# Designing a minibinder against an IS200/IS605 family transposase

The target is an IS200/IS605 family transposase from a Cloacimonadota bacterium, or possibly one domain of it. Its site combines a helical surface bearing lysines, an arginine and a tryptophan with a loop containing phenylalanine and proline.

Target sequence: MPGSSLSCLLYHIIFSVKNRQTKIRNPERNRLFQYMGGIINTIGGKPVIINGMDDHVHLLCFLPRHLSISEMVKTIKGKSSWWLNRTFTDRSFPFHWQEGYCVFSVSPEAIDKVKHYILQQDEHHRSMTYNDEFMRYYDKLISVQGKEEEGDGSESD

Starting binder, 85 residues: SEEYKKKVKELLEKLKELAEKAKEAIKKAPKEERKKIYWKYFQKMLDLLEPVIDNPELFFVFDDMGGFEEFDDFLEDIRDKVENN

The structures and binding effects described here are all computed, not measured. Each design is compared with the working design, the best so far, which is initially the starting binder.

1. Are Q43T and D47W together affinity-enhancing, affinity-reducing or affinity-neutral? Result: Strongly affinity-reducing, by prediction, so the starting binder stays. In binder helix 2, Gln43 hydrogen-bonds to the backbone of target Asn85, and Asp47 forms a salt bridge with target Arg86. Thr43 makes no lasting contact and Trp47 only grazes the arginine, so losing these polar links is a likely cause.

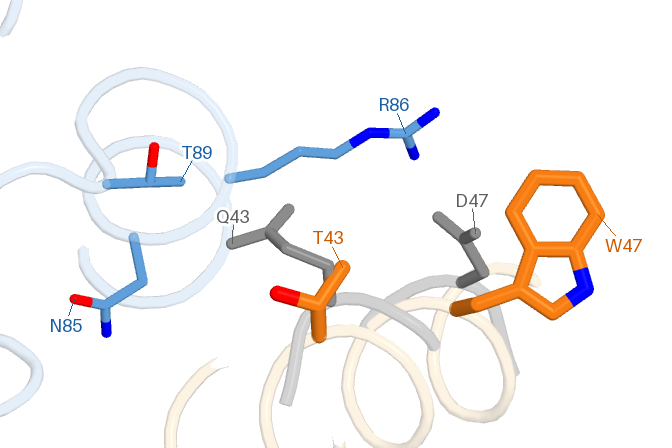
Q43T and D47W near target Asn85, Arg86 and Thr89, with old side chains gray, new ones orange and target residues blue. Each close-up shows one of several predicted models, with close polar atoms joined by dashes; the text counts only contacts that most of the models share.

2. Are L46M, D63R and D72S harmful or helpful to the complex? Result: Predicted to be very harmful, and discarded. Originally, binder Leu46 rests against target Trp82, Asn85 and Arg86, binder Asp63 pairs with target Lys74, and binder Asp72 brushes target His96. The new residues cannot be placed reliably, so repulsion between Arg63 and target Lys74 is only a possible explanation.

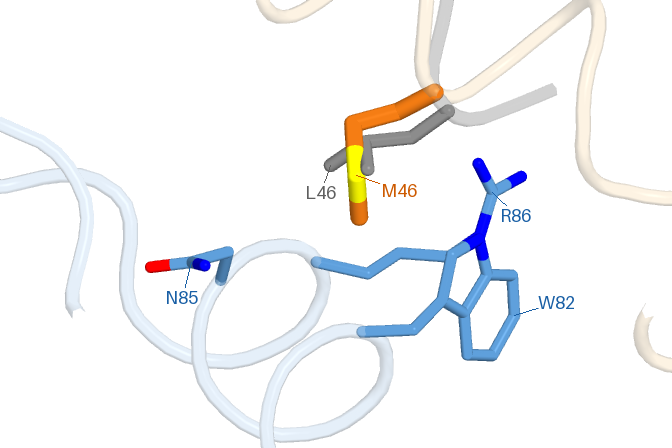
L46M beside target Trp82, Asn85 and Arg86.

3. In which direction do Y38F and Q43L push binding? Result: Upward in the prediction, and both enter the working design. Binder Leu43 trades glutamine's hydrogen bond for packing against target Arg86 and Thr89. Binder Phe38 keeps contact with target Pro94 but not Phe93. Added nonpolar contact may outweigh the losses, which include binder Trp39's hydrogen bond to target Ser92 and binder Glu50's salt bridge, but neither substitution can be credited alone.

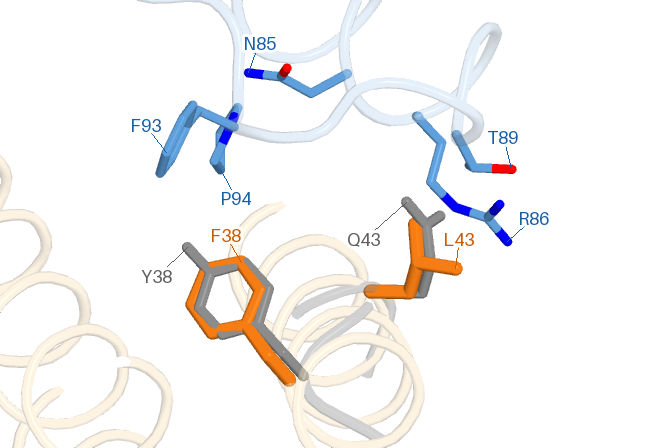
Q43L and Y38F with target Arg86, Thr89, Phe93 and Pro94.

4. Are K35L, L43V and D72M deleterious to binding? Result: No, they are predicted to be neutral, and the working design stands. Binder Leu35 gains packing against target Ser92, while the shorter Val43 reaches target Arg86 but no longer Thr89. Binder Met72 replaces a hydrogen bond to target His96 with packing. These small trades may cancel.

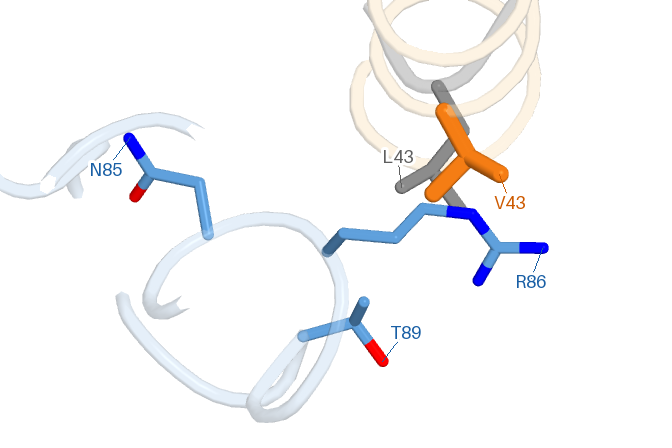
L43V near target Asn85, Arg86 and Thr89.

5. Do F42Y, P56Q and R79K enhance affinity, reduce it or leave it alone? Result: They enhance predicted affinity, and all three are carried forward. Binder Tyr42 preserves the ring's packing against target Asn85 and Pro94 and adds a hydrogen bond to Asn85. In binder helix 3, Gln56 hydrogen-bonds to target Thr75 and Lys79, where proline has no stable contact. The binder's own Lys79 lies against target Phe93, as arginine does, and binder Lys35 and Trp39 gain hydrogen bonds to target Ser92. Adding polar partners while preserving packing probably explains the gain.

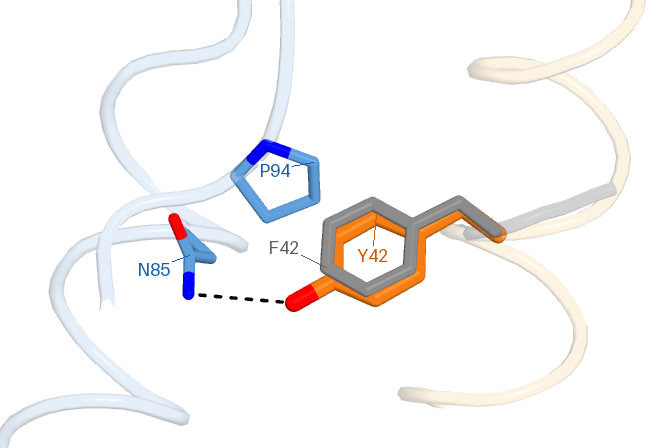
F42Y beside target Asn85 and Pro94.

6. Do K35A, D47E and L49I help or harm the complex? Result: They harm it in the model and are dropped. Binder Ala35 loses lysine's contacts with target Ser92 and Phe93. Binder Glu47 keeps aspartate's charge but loses its salt bridge to target Arg86, suggesting that length matters. Closer packing of binder Ile49 against target Trp82 apparently cannot compensate.

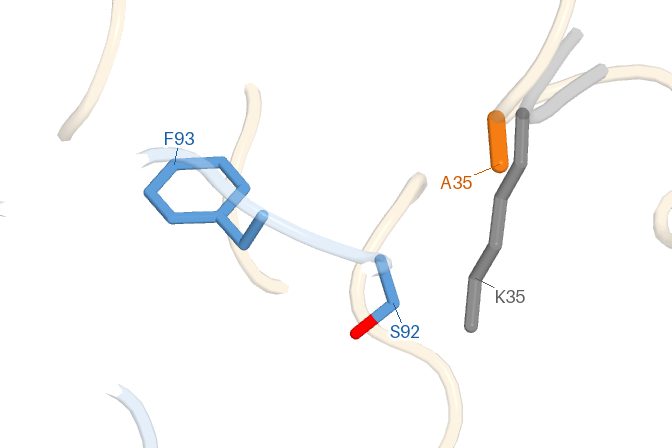
K35A near target Ser92 and Phe93.

7. Which way do D47E and I53E move binding? Result: Nowhere; predicted binding stays about level, and neither is kept. Binder Glu47 again loses the salt bridge to target Arg86. This time binder Glu53 supplies one while retaining isoleucine's contacts with target Lys79 and Trp82, so one charge pair may stand in for another.

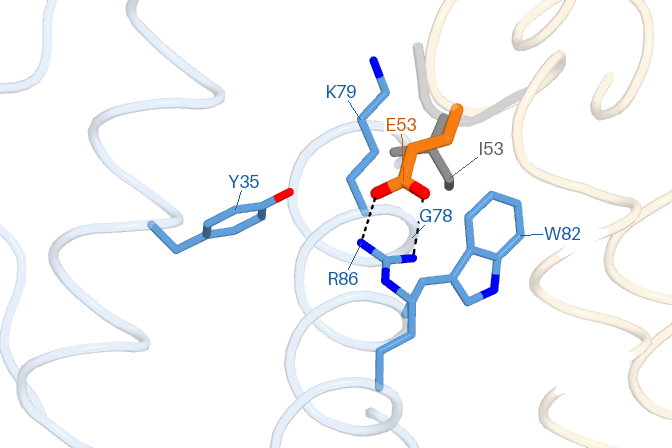
I53E with target Lys79, Trp82 and Arg86.

8. Is the combination L46V, I53Y and D63E deleterious? Result: Yes, predicted binding weakens, and it is set aside. The smaller binder Val46 no longer reaches target Asn85. Binder Tyr53 extends to target Gly78, while binder Phe59 loses that residue and target Lys79, which suggests crowding between the rings. Binder Glu63 preserves the salt bridge to target Lys74.

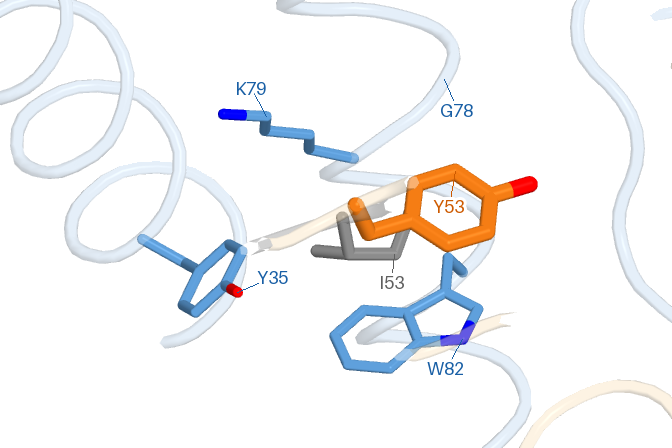
I53Y beside target Gly78, Lys79 and Trp82.

9. How should K35V, L46V and F59L be categorised for affinity? Result: Sharply affinity-reducing in the prediction, and not adopted. Binder Phe59 spans target Lys74, Thr75, Gly78 and Lys79, whereas leucine reaches only Thr75 and Lys79. Hydrogen bonds also disappear at binder positions 35, 46 and 56, and binder Asp63 sits near the like charge of target Glu71. The damage probably has several sources.

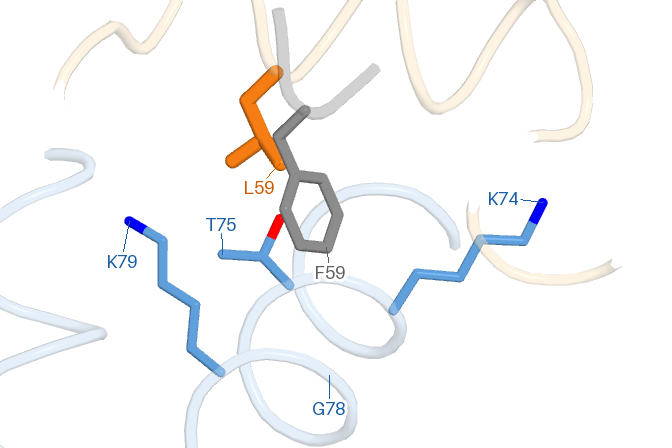
F59L against target Lys74, Thr75, Gly78 and Lys79.

10. Are F38L and E83Q helpful or harmful? Result: Neither; they are modelled as roughly neutral and are not retained. Binder Leu38 covers target Phe93 and Pro94, as phenylalanine does in the working design, and binder Gln83 still meets Phe93. Neither the ring at 38 nor the charge at 83 appears essential.

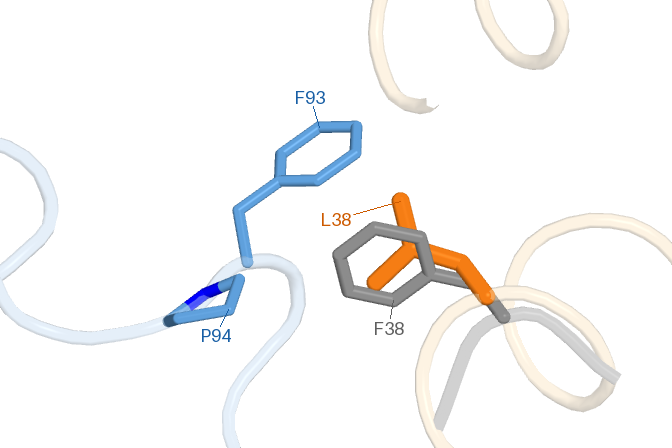
F38L beside target Phe93 and Pro94.

11. Where do K35F, F60Y and E83F take binding? Result: Downward, by prediction, so the working design holds. Binder Tyr60 and Phe83 keep the existing contacts, but binder Phe35 cannot reproduce lysine's hydrogen bond to target Ser92 and loses target Phe93. Binder Trp39 loses its corresponding bond and packing too, pointing to a looser hold on the loop.

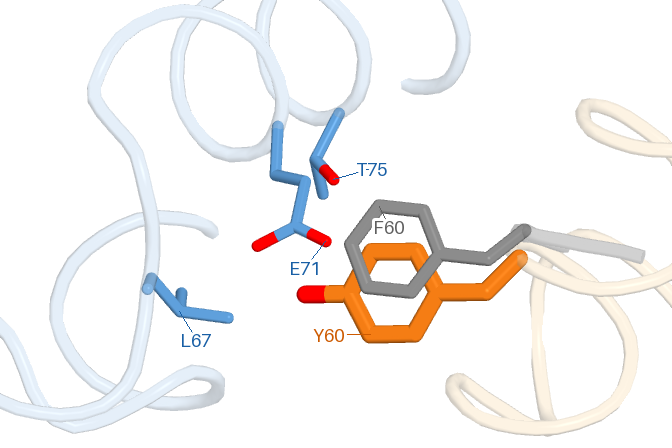
F60Y near target Leu67, Glu71 and Thr75.

12. Are I53L and F59I deleterious to binding? Result: Yes, severely so in the prediction, and both are dropped. Binder Leu53 retains isoleucine's contacts, but binder Ile59 touches only target Lys79, giving up Lys74, Thr75 and Gly78. A flat ring likely covers the surface over this glycine better than a branched chain, although contacts around target Trp82 also shift.

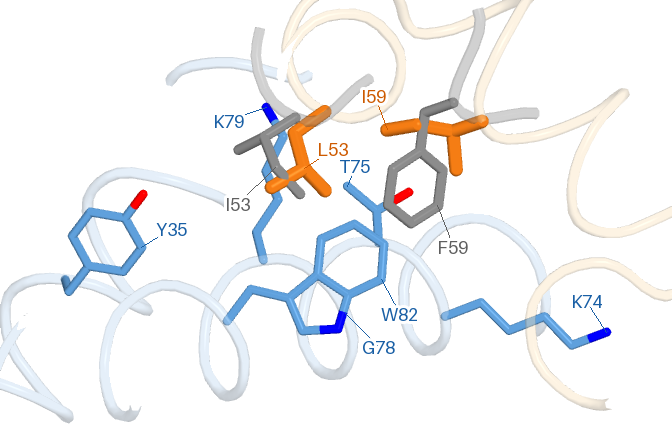
I53L and F59I with target Lys74, Thr75, Gly78, Lys79 and Trp82.

13. Do L43Q and K79E count as enhancing, reducing or neutral for affinity? Result: Neutral as computed, leaving the working design unchanged. Binder Gln43 regains its hydrogen bond to the backbone of target Asn85 and still touches Thr89. This may offset the loss of packing against target Phe93 at binder positions 79, 35 and 38.

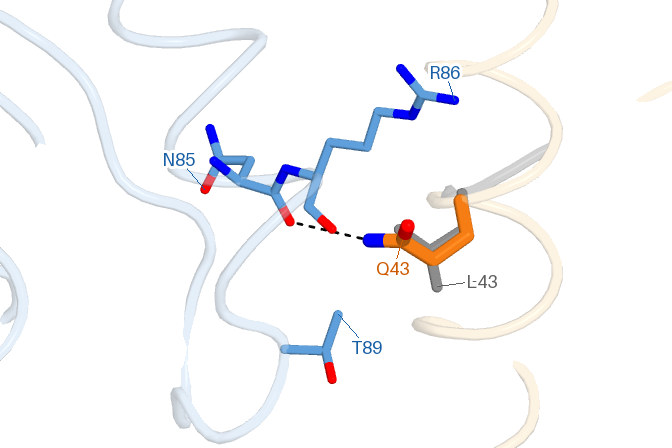
L43Q near target Asn85, Arg86 and Thr89.

14. Is the complex helped or harmed by E50K and F59Y? Result: Neither, according to the prediction, and they are not taken up. Binder Tyr59 keeps most of the ring's packing and adds a hydrogen bond to the backbone of target Lys74. Binder Lys50 still lies against target Trp82 but forfeits the salt bridge to Arg86. That bridge may be dispensable, or its loss may be compensated.

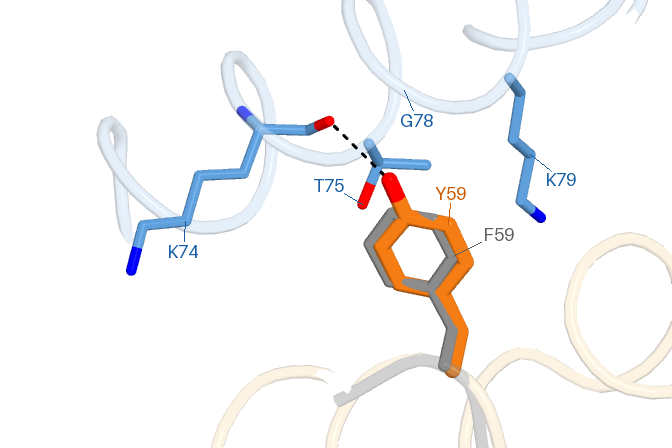
F59Y against target Lys74, Thr75, Gly78 and Lys79.

15. In which direction do E50D and I53V shift binding? Result: Predicted binding stays put, as does the working design. Binder Asp50 keeps the salt bridge to target Arg86 but leaves Trp82. Binder Val53 keeps its backbone hydrogen bond to target Lys79 and packing against Trp82, though it no longer packs against the lysine. New contact between binder Leu49 and target Trp82 may cushion these losses.

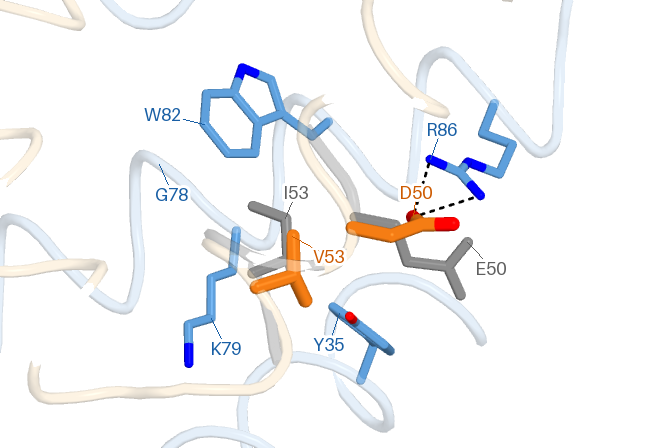
I53V and E50D with target Lys79, Trp82 and Arg86.

16. Do F38W, W39F and D47G prove deleterious? Result: Yes, the predicted loss is large, and none is kept. Binder Trp39 lies across target Thr89, Arg91, Phe93 and Pro94 and hydrogen-bonds to the loop's backbone. Phenylalanine, smaller and lacking the ring NH, retains only Thr89. Binder Trp38 also loses target Phe93 and binder Gly47 loses the salt bridge, so W39F is a likely contributor but is not isolated.

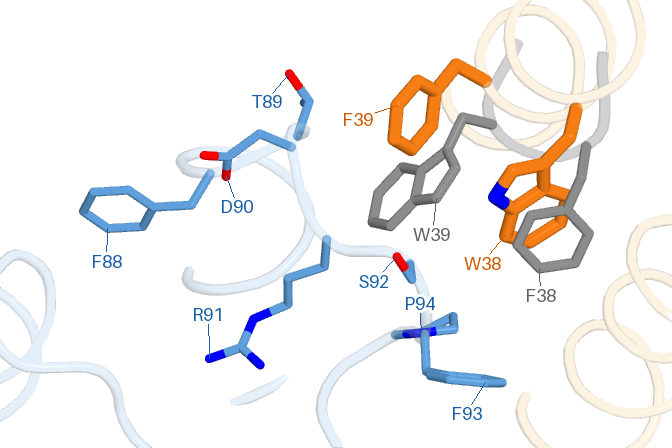
W39F and F38W along the target loop from Phe88 to Pro94.

17. Are L46V, I53V and K79Q affinity-enhancing, reducing or neutral? Result: Affinity-reducing in the model, and rejected. Binder Val53 and Gln79 retain the previous contacts, but binder Val46 again misses target Asn85, and binder Lys35 loses its hydrogen bond to target Ser92. Since I53V is tolerated in design 15, shortening Leu46 is a plausible cause.

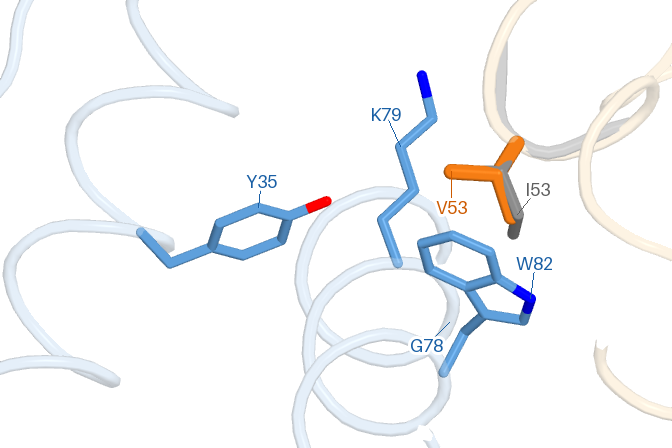
I53V beside target Gly78, Lys79 and Trp82.

The best overall is design 5, which carries Y38F, F42Y, Q43L, P56Q and R79K. It is predicted to bind far better than the starting binder, with a confidently modelled interface.

Final sequence: SEEYKKKVKELLEKLKELAEKAKEAIKKAPKEERKKIFWKYYLKMLDLLEPVIDNQELFFVFDDMGGFEEFDDFLEDIKDKVENN

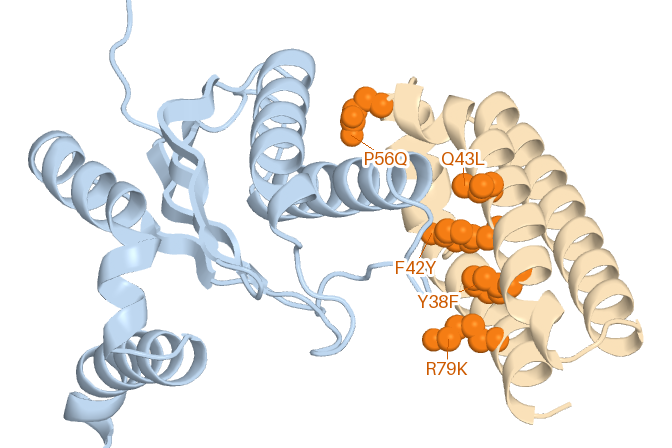
The final complex, with the target pale blue, the binder pale orange and side chains that differ from the start as orange spheres.

## What this target wants from a binder

Because substitutions come in groups, these preferences are inferences. Against the target loop, the predictions favor tryptophan at binder position 39, supported by Lys35 and a hydrophobic residue such as phenylalanine or leucine at 38. Around target Trp82, Asn85 and Arg86, they favor binder Leu46 and an acid placed to reach the arginine, as Asp47 is. Over target Gly78, they favor phenylalanine or tyrosine at binder position 59, with binder Asp63 pairing with target Lys74 nearby. Binder Tyr42 and Gln56 add hydrogen bonds around this packing, while positions 43, 50 and 83 allow some variety.

The predictions argue against shrinking binder Trp39, shortening Leu46 to valine, replacing the ring at 59 with an aliphatic chain, or exchanging Asp47 for tryptophan or glycine.